The target is a transposase family protein from Escherichia coli.

Target sequence, possibly a single domain of the protein: MELKKLMEHISIIPDYRQAWKVEHKLSDILLLTICAVISGAEGWEDIEDLGETHLNFLKQYGDFENGIPVHDTIARVVAGAYTLL

Starting nanobody, numbered sequentially along the chain: QVQLQESGGGLVQAGGSLRLSCAASGSIAHGYMRTWYRQAPGKQREWVATMIVDELLPYASSVEGRFTLSRDNAKNTVYLQMNSLKPEDTAVYYCNLLYDYDAYWGQGTQVTVSS

Computed backbone of the complex, before any changes:
């Protein structure tokens, strides 16, 4: 699966949060989460850790100039995405 | 408190089919992230398929076209339909649930494919 095609699928998911209150877009957090899960992440802390380890790779496809969000933020944002879908 | 129970594993000849189930108990919403992994003896755990809410992610290339993810919201259960099974599919299959701020794992179900 090409990562570019994955980004096309997740980029159409609307971000439910107010834009001025967020440091990372929903599409970037979903990119991080999905890539980590495919790499074998076991939970939310593992998703954060894999993001930190692969930060330079993730920067090629998403805006991670401010680094990787903490795992509680990742979990909260993904949980909120459930309520929109 | 959420608990996952996998079932449906067993012994099957190459070319056969099995349907794995991952039932979630407890009070959870149906909008969550469910993943199947598998691990063969002496190998690293391999991602198989993921479902976010009702959206299916692409499958692992090793199982694409043969495995199908589906769900029954009334039973809080996700299924992995496994067709055209190969000996290489022999592994313990694990269900993972990312829900709220936690991660939940089942105990795994053994799938053995004889040649």
């Amino acid at each position: 699966m090409e990562l570019k095609k994955l980004m096309e699928h997740i980029s159409i998911i609307p971000d439910y949060r107010q834009a001025w209150k967020v440091e990372h877009k929903l599409s970037d957090i979903l990119l991080l989460t999905i890539c980590a899960v495919i790499s074998g992440a076991e939970g939310w802390e593992d998703i954060e850790d894999l993001g930190e380890t692969h930060l330079n790779f993730l920067k090629q496809y998403g805006d991670f100039e401010n680094g990787i969000p903490v795992h509680d933020t990742i979990a909260r944002v993904v949980a909120g995405a459930y309520t929109l879908l | 408190q959420v608990q996952l129970q996998e079932s449906g594993g067993g012994l099957v000849q190459a070319g056969g089919s099995l349907r794995l189930s991952c039932a979630a108990s407890g009070s959870i919403a149906h909008g969550y992230m469910r993943t199947w992994y598998r691990q063969a003896p002496g190998k690293q755990r391999e991602w198989v398929a993921t479902m976010i809410v009702d959206e299916l992610l692409p499958y692992a290339s090793s199982v694409e076209g043969r495995f199908t993810l589906s769900r029954d919201n009334a039973k809080n259960t996700v299924y992995l339909q496994m067709n055209s099974l190969k000996p290489e599919d022999t592994a313990v299959y694990y269900c993972n649930l990312l829900y709220d701020y936690d991660a939940y794992w089942g105990q795994g179900t053994q799938v053995t494919v004889s040649s």

Every structure and outcome described here was predicted by computer, and none has been tested in the laboratory.

The first step was G31D, in the binder's CDR1, where the glycine only grazed target Y82. The variant was predicted to bind worse than the starting design and could not be placed reliably on the target. A charged side chain may have been unwelcome beside the aromatic ring, or the loop may have needed glycine's flexibility.

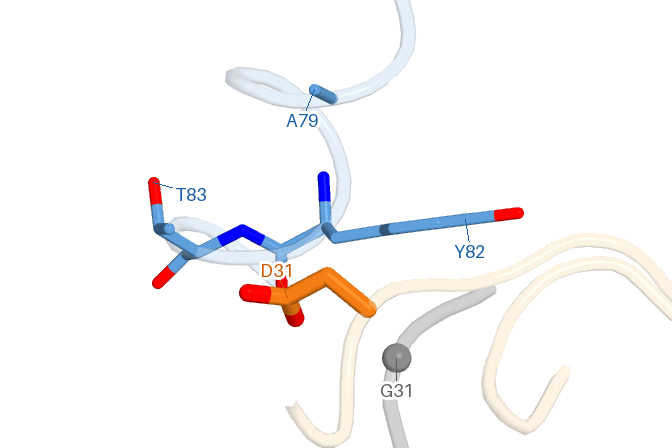
G31D laid onto the earlier pose near target A79, Y82 and T83, with the old side chain gray, the new one orange and target residues blue. In every panel, a dashed line is a polar contact in that particular model; the discussion ignores those that don't recur across predictions.

Next came V53T+Y99R. Binder V53, in CDR2, rested against target Y82 and L85, while Y99, in CDR3, brushed target W44. Predicted affinity was lower, and no dependable pose emerged. Threonine puts a hydroxyl into a greasy contact and arginine adds a charge, so either could have been responsible.

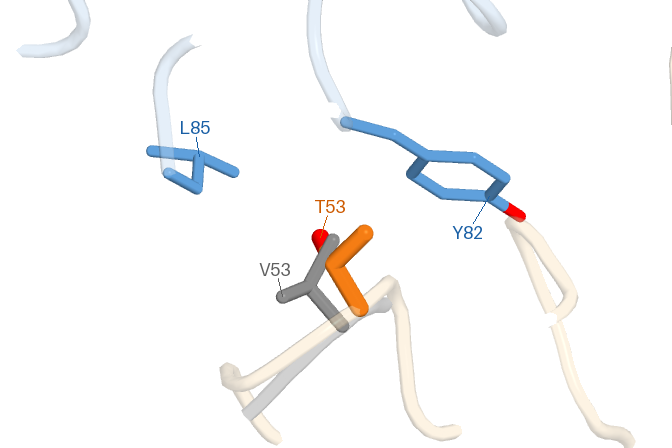
V53T overlaid on the earlier pose, beside target Y82 and L85.

The starting design then received M33I+D100G. Its CDR1 methionine lay against target T33 and V37, and its CDR3 aspartate made a backbone hydrogen bond to target W44. This pair was predicted to bind far more tightly and became the current lead. The new isoleucine touched target V78 instead, and the glycine kept the backbone bond. Elsewhere, binder L56 reached target H9 and binder R71 hydrogen-bonded to target Y82, while binder L57 left target I34. A compact hydrophobic residue and a more flexible, less acidic CDR3 may have let the loops settle better, though their contributions could not be separated.

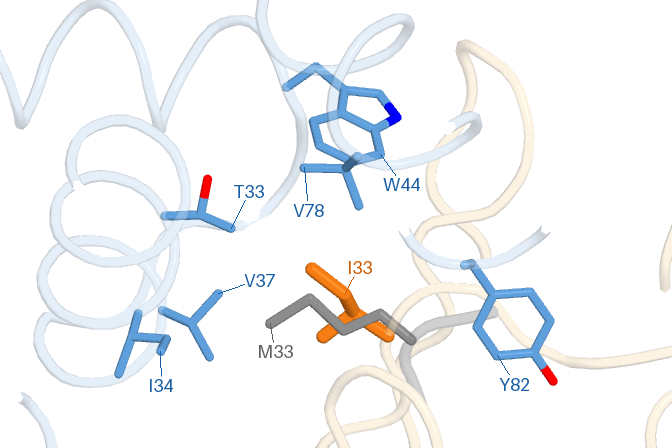
M33I with target T33, I34, V37, W44, V78 and Y82.

Y32N+Y99L replaced two of the lead's tyrosines, the first lying on target Y82 and the second at the fringe of target W44. The result was expected to be a much weaker binder. Its pose was uncertain, leaving open which of the two lost rings mattered, if not both.

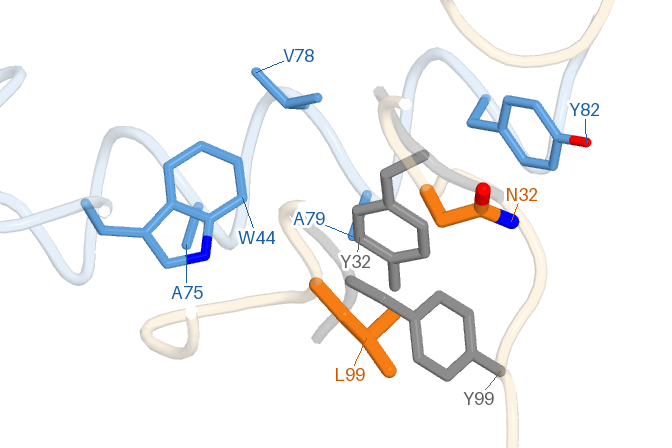
Y32N+Y99L superimposed on the earlier pose, near target W44, A75, V78, A79 and Y82.

In Y59I+Y101L, the binder's CDR2 tyrosine had only skimmed target M1, whereas the CDR3 tyrosine leaned on target D72 and A75. Predicted affinity fell sharply, and the complex had no trustworthy arrangement. Leucine may have suited that partly polar patch less well than tyrosine, although Y59I could also have contributed.

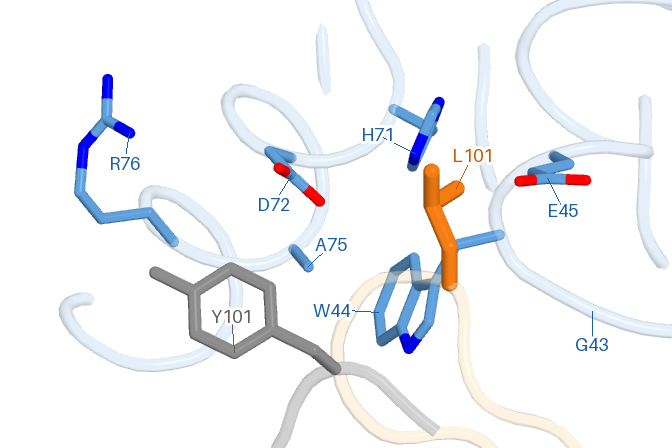
Y101L placed on the earlier pose, among target residues including W44, D72, A75 and R76.

The following step, G31Q+L98I, changed the binder glycine bordering target Y82 and a CDR3 leucine that sat against target G43 and W44. It was predicted to bind much worse, with no well-defined pose. Isoleucine branches closer to the backbone than leucine and might have fitted that site poorly, but the glycine mutation was an equally plausible cause.

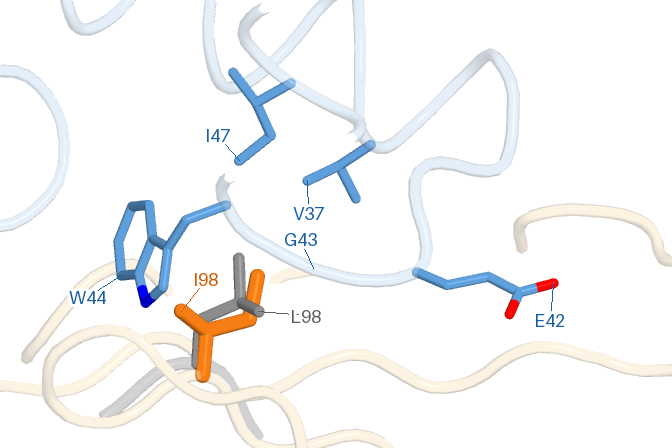
L98I laid onto the earlier pose, with target V37, E42, G43, W44 and I47.

Y32P+Y59G removed the binder rings that contacted target Y82 and, marginally, target M1. The variant was predicted to bind far more weakly and was not docked with any certainty. Proline restricts a backbone and glycine loosens it, so the shape of either loop may have suffered.

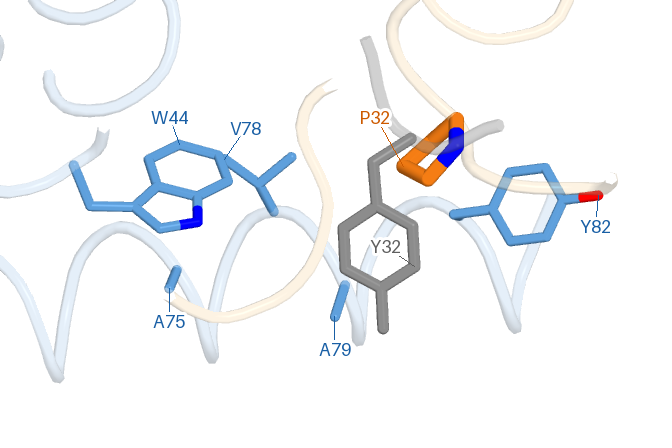
Y32P near target W44, A75, V78, A79 and Y82.

The single mutation I52L altered a CDR2 residue that touched target I34. It was predicted to bind better and took over as the current lead. The leucine now met target L30, while binder T50 and P58 both came to rest on target I34. Moving the side chain's branch point apparently allowed CDR2 to cover more of this hydrophobic surface.

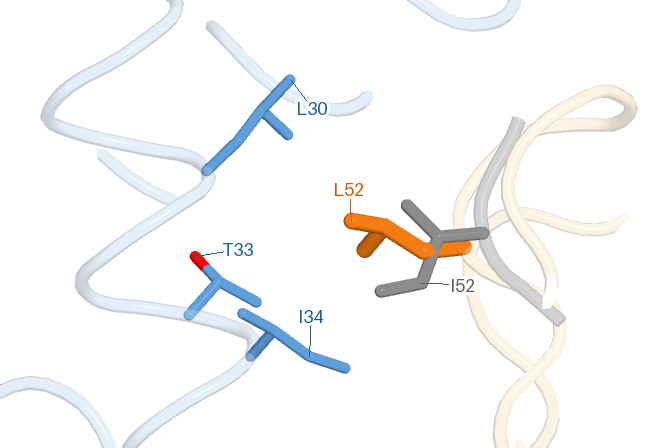
I52L with target L30, T33 and I34.

G31N+P58W was tried on this lead, in which the glycine's backbone hydrogen-bonded to target Y82 and the CDR2 proline lay on target I34. Predicted affinity was much lower, and the binding geometry was unresolved. Asparagine may have disturbed the backbone bond, or tryptophan may have been too bulky for the proline's place.

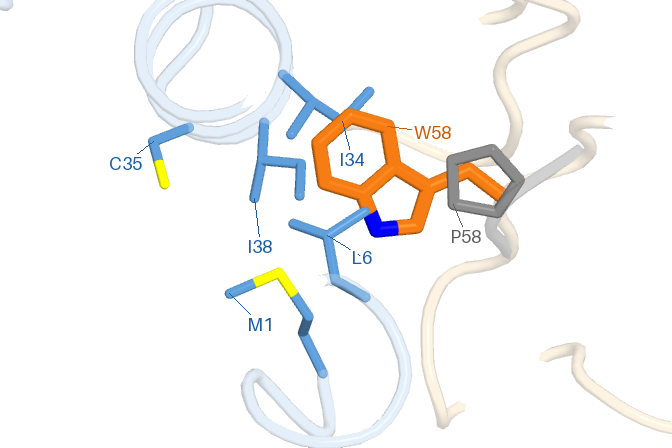
P58W overlaid on the earlier pose, near target M1, L6, I34, C35 and I38.

V53F enlarged the binder valine that contacted target Y82 and L85. This variant was expected to be a far weaker binder and gave no reliable pose. Although the site was hydrophobic, the loop as it then stood may have been unable to accommodate a phenyl ring.

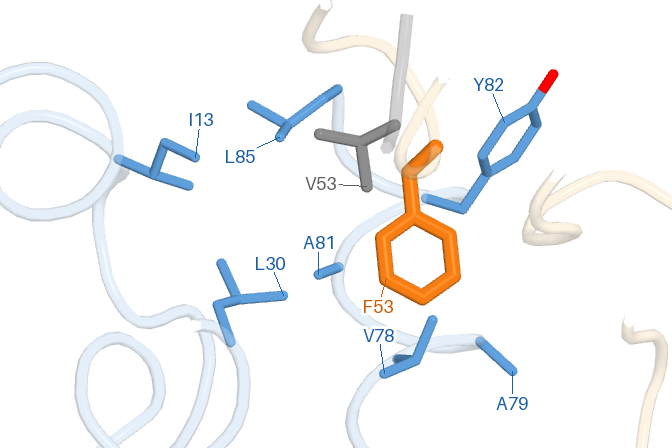
V53F set onto the earlier pose, with target I13, L30, V78, A79, A81, Y82 and L85.

Y32I+T35L made two CDR1 mutations, at a tyrosine spanning target A79 and Y82 and a threonine touching target V37. The pair was predicted to bind much more weakly, and its placement was doubtful. Leucine might have crowded the close contact with the target's valine, but this step alone could not apportion the loss.

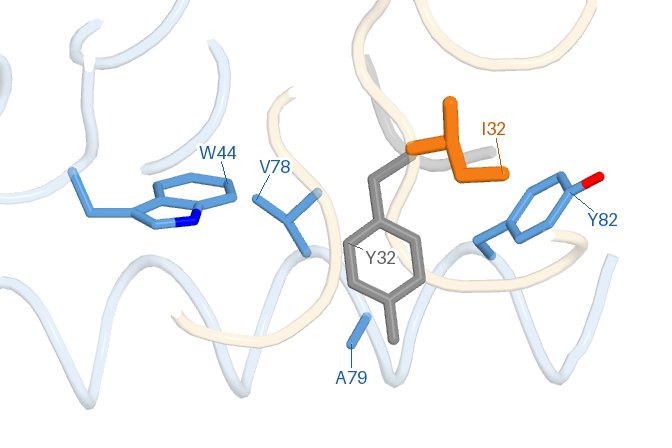
Y32I beside target W44, V78, A79 and Y82.

With G31S+Y32H, the mutations fell on adjacent binder residues, the glycine bonded through its backbone to target Y82 and the tyrosine lying across target A79 and Y82. Predicted affinity dropped steeply, without a credible pose. Histidine retained a ring, but its polarity or the loss of glycine could have unsettled the loop.

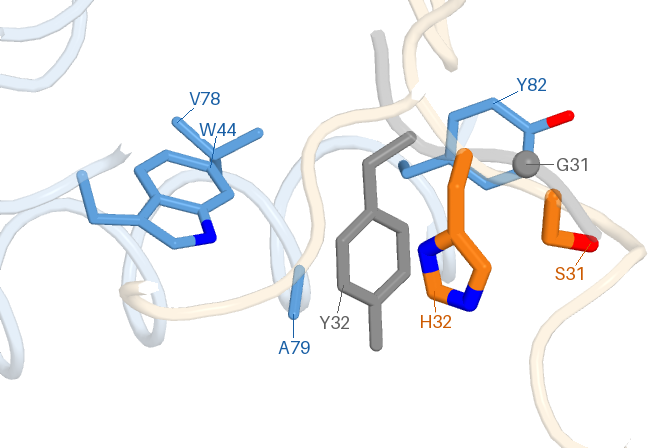
G31S+Y32H superimposed on the earlier pose, near target W44, V78, A79 and Y82.

T35I+L98Y put larger side chains where the binder met target V37 and target G43 and W44, respectively. The design was predicted to bind far worse, and no convincing complex formed. Both original residues already touched the target, so there may have been little room for extra bulk.

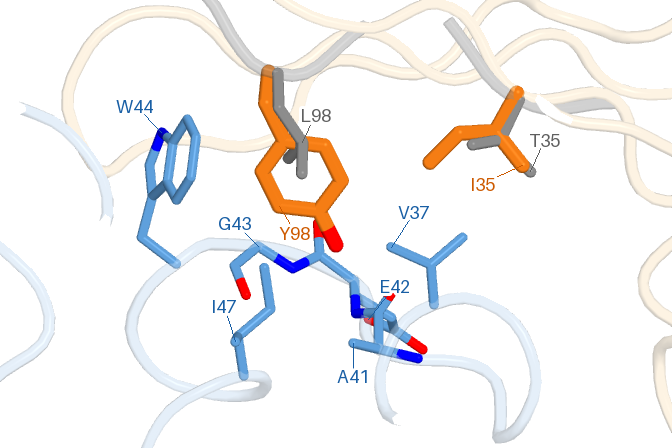
T35I+L98Y laid onto the earlier pose, with target V37, A41, E42, G43, W44 and I47.

G31N+Y101L combined two mutations seen in other pairings, replacing the binder glycine bonded to target Y82 and the tyrosine on target D72 and A75. It was expected to be a much weaker binder, again with an undetermined pose. Each mutation had now appeared in two unfavorable pairs, which cast suspicion on both without isolating either.

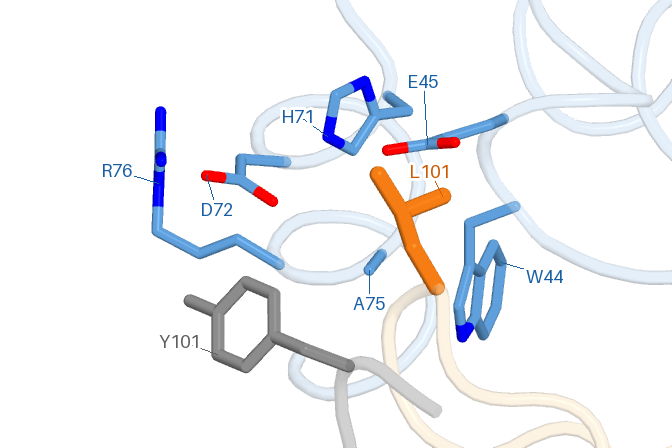
Y101L placed on the earlier pose, near target W44, E45, H71, D72, A75 and R76.

V53F+P58M changed the CDR2 valine on target Y82 and L85 together with the proline on target I34. The combination was predicted to bind more tightly and became the current lead. The phenylalanine nestled among target I13, L30, V78, A81, Y82 and L85, and the methionine touched target M1 as well as I34. Binder Y32 gained contact with target W44 and V78. In exchange, binder G31 lost its bond to target Y82, binder I33 left target V78, and binder T50 left target I34.

Since V53F alone had been strongly unfavorable in the same background, replacing the rigid proline probably let the loop seat the ring in its pocket. P58M was never tried alone, so its own contribution remained unknown.

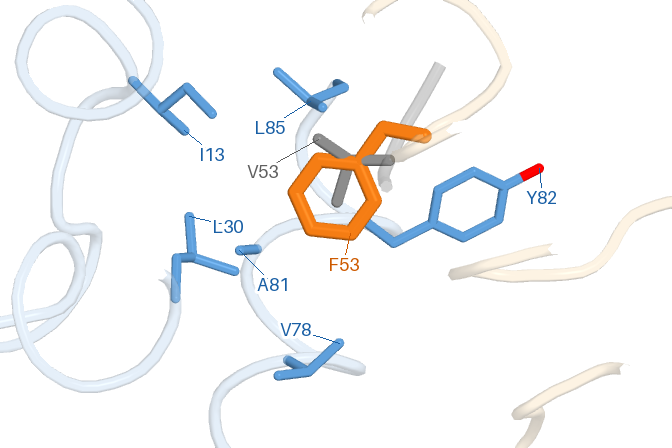
V53F with target I13, L30, V78, A81, Y82 and L85.

A103K lengthened a CDR3 alanine that lay just within reach of target E42 and G43. Predicted affinity was lower than the current lead's. The lysine pressed against both residues but showed no salt bridge to the glutamate, while binder L52 gained contact with target I34 and binder N96 hydrogen-bonded to the backbone of target E42. These added contacts did not explain the loss.

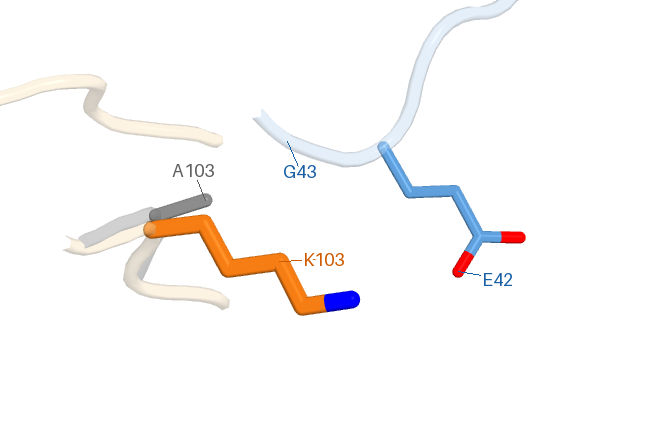
A103K beside target E42 and G43.

In G31L+L56I, the binder glycine was again only grazing target Y82, and the CDR2 leucine rested on target H9. The variant was predicted to bind worse. The new leucine at 31 touched the target no more than glycine had, the isoleucine made no lasting contact, and binder Y32 slipped off target W44. Those lost contacts plausibly accounted for the decline, though neither mutation could be singled out.

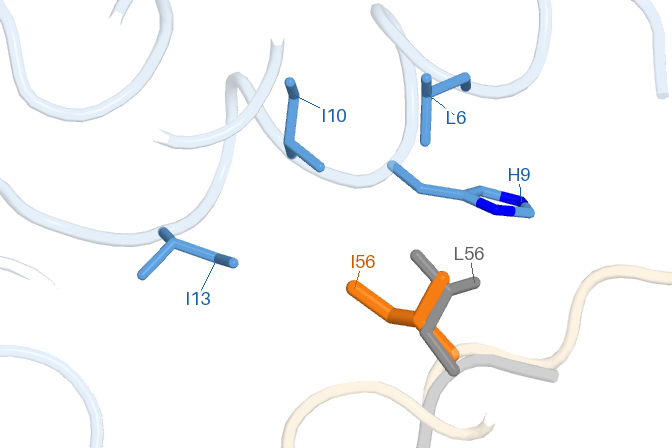
L56I near target L6, H9, I10 and I13.

Y32I was then made by itself, replacing a binder tyrosine that now contacted target W44, V78, A79 and Y82. Predicted affinity was about the same, and the current lead was kept. The isoleucine merely brushed target Y82, so the ring's broad contact seemed dispensable in this background. That pointed toward T35L as the cause of the earlier Y32I+T35L loss, although CDR2 had changed in between.

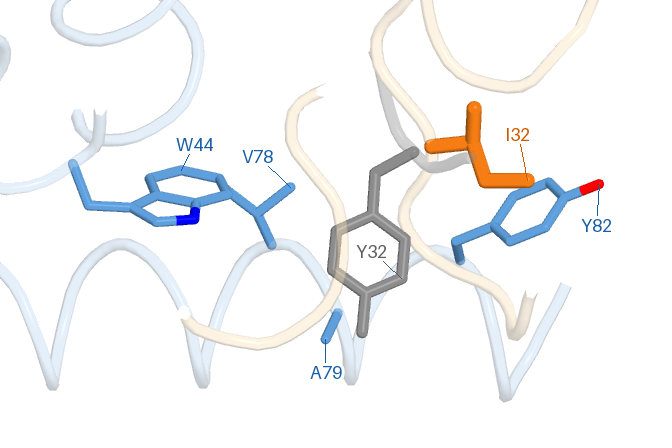
Y32I with target W44, V78, A79 and Y82.

The best design overall carried M33I+I52L+V53F+P58M+D100G. It had a confidently modelled interface and was predicted to bind far better than the starting nanobody.

Final sequence: QVQLQESGGGLVQAGGSLRLSCAASGSIAHGYIRTWYRQAPGKQREWVATMLFDELLMYASSVEGRFTLSRDNAKNTVYLQMNSLKPEDTAVYYCNLLYGYDAYWGQGTQVTVSS

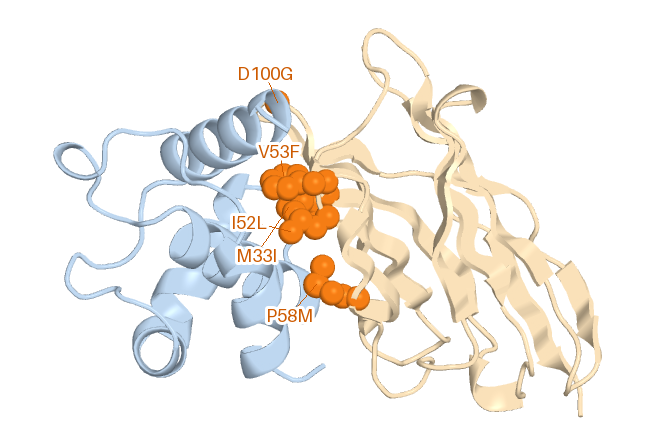
The whole final complex, with the target pale blue, the binder pale orange and side chains that differ from the start as orange spheres.

For this target, the predictions favored hydrophobic coverage of the helical face, with backbone hydrogen bonds along the neighboring loop. In the binder's CDR2, that meant leucine at 52 and a phenylalanine at 53 filling the pocket around target L30, V78 and Y82, but the ring was favored only alongside methionine at 58. Binder L56 covered target H9, and binder D54 hydrogen-bonded to target Y82. Isoleucine at binder position 33 and glycine at 100 were favored as a pair.

The rest of the modelled interface relied on retained residues. Binder T35 and framework W47 covered target V37, with the tryptophan also reaching target I38. Framework Y37, R45 and W105 bonded to the target's backbone between V37 and E42, and the arginine formed a salt bridge with target E42. In CDR3, L98 and the backbone at 100 and 102 held target W44, while Y101 lay across target D72, A75 and R76.

The predictions argued against replacing binder G31, since every variant that did so fared worse, and against lysine at 103. More tentatively, because the mutations came in pairs, they disfavored larger residues at 35, a more polar one at 53, tryptophan at 58, and replacing L56, Y59, L98, Y99 or Y101. Binder position 32 tolerated isoleucine in the final background, so an extensive contact did not always mean higher predicted affinity.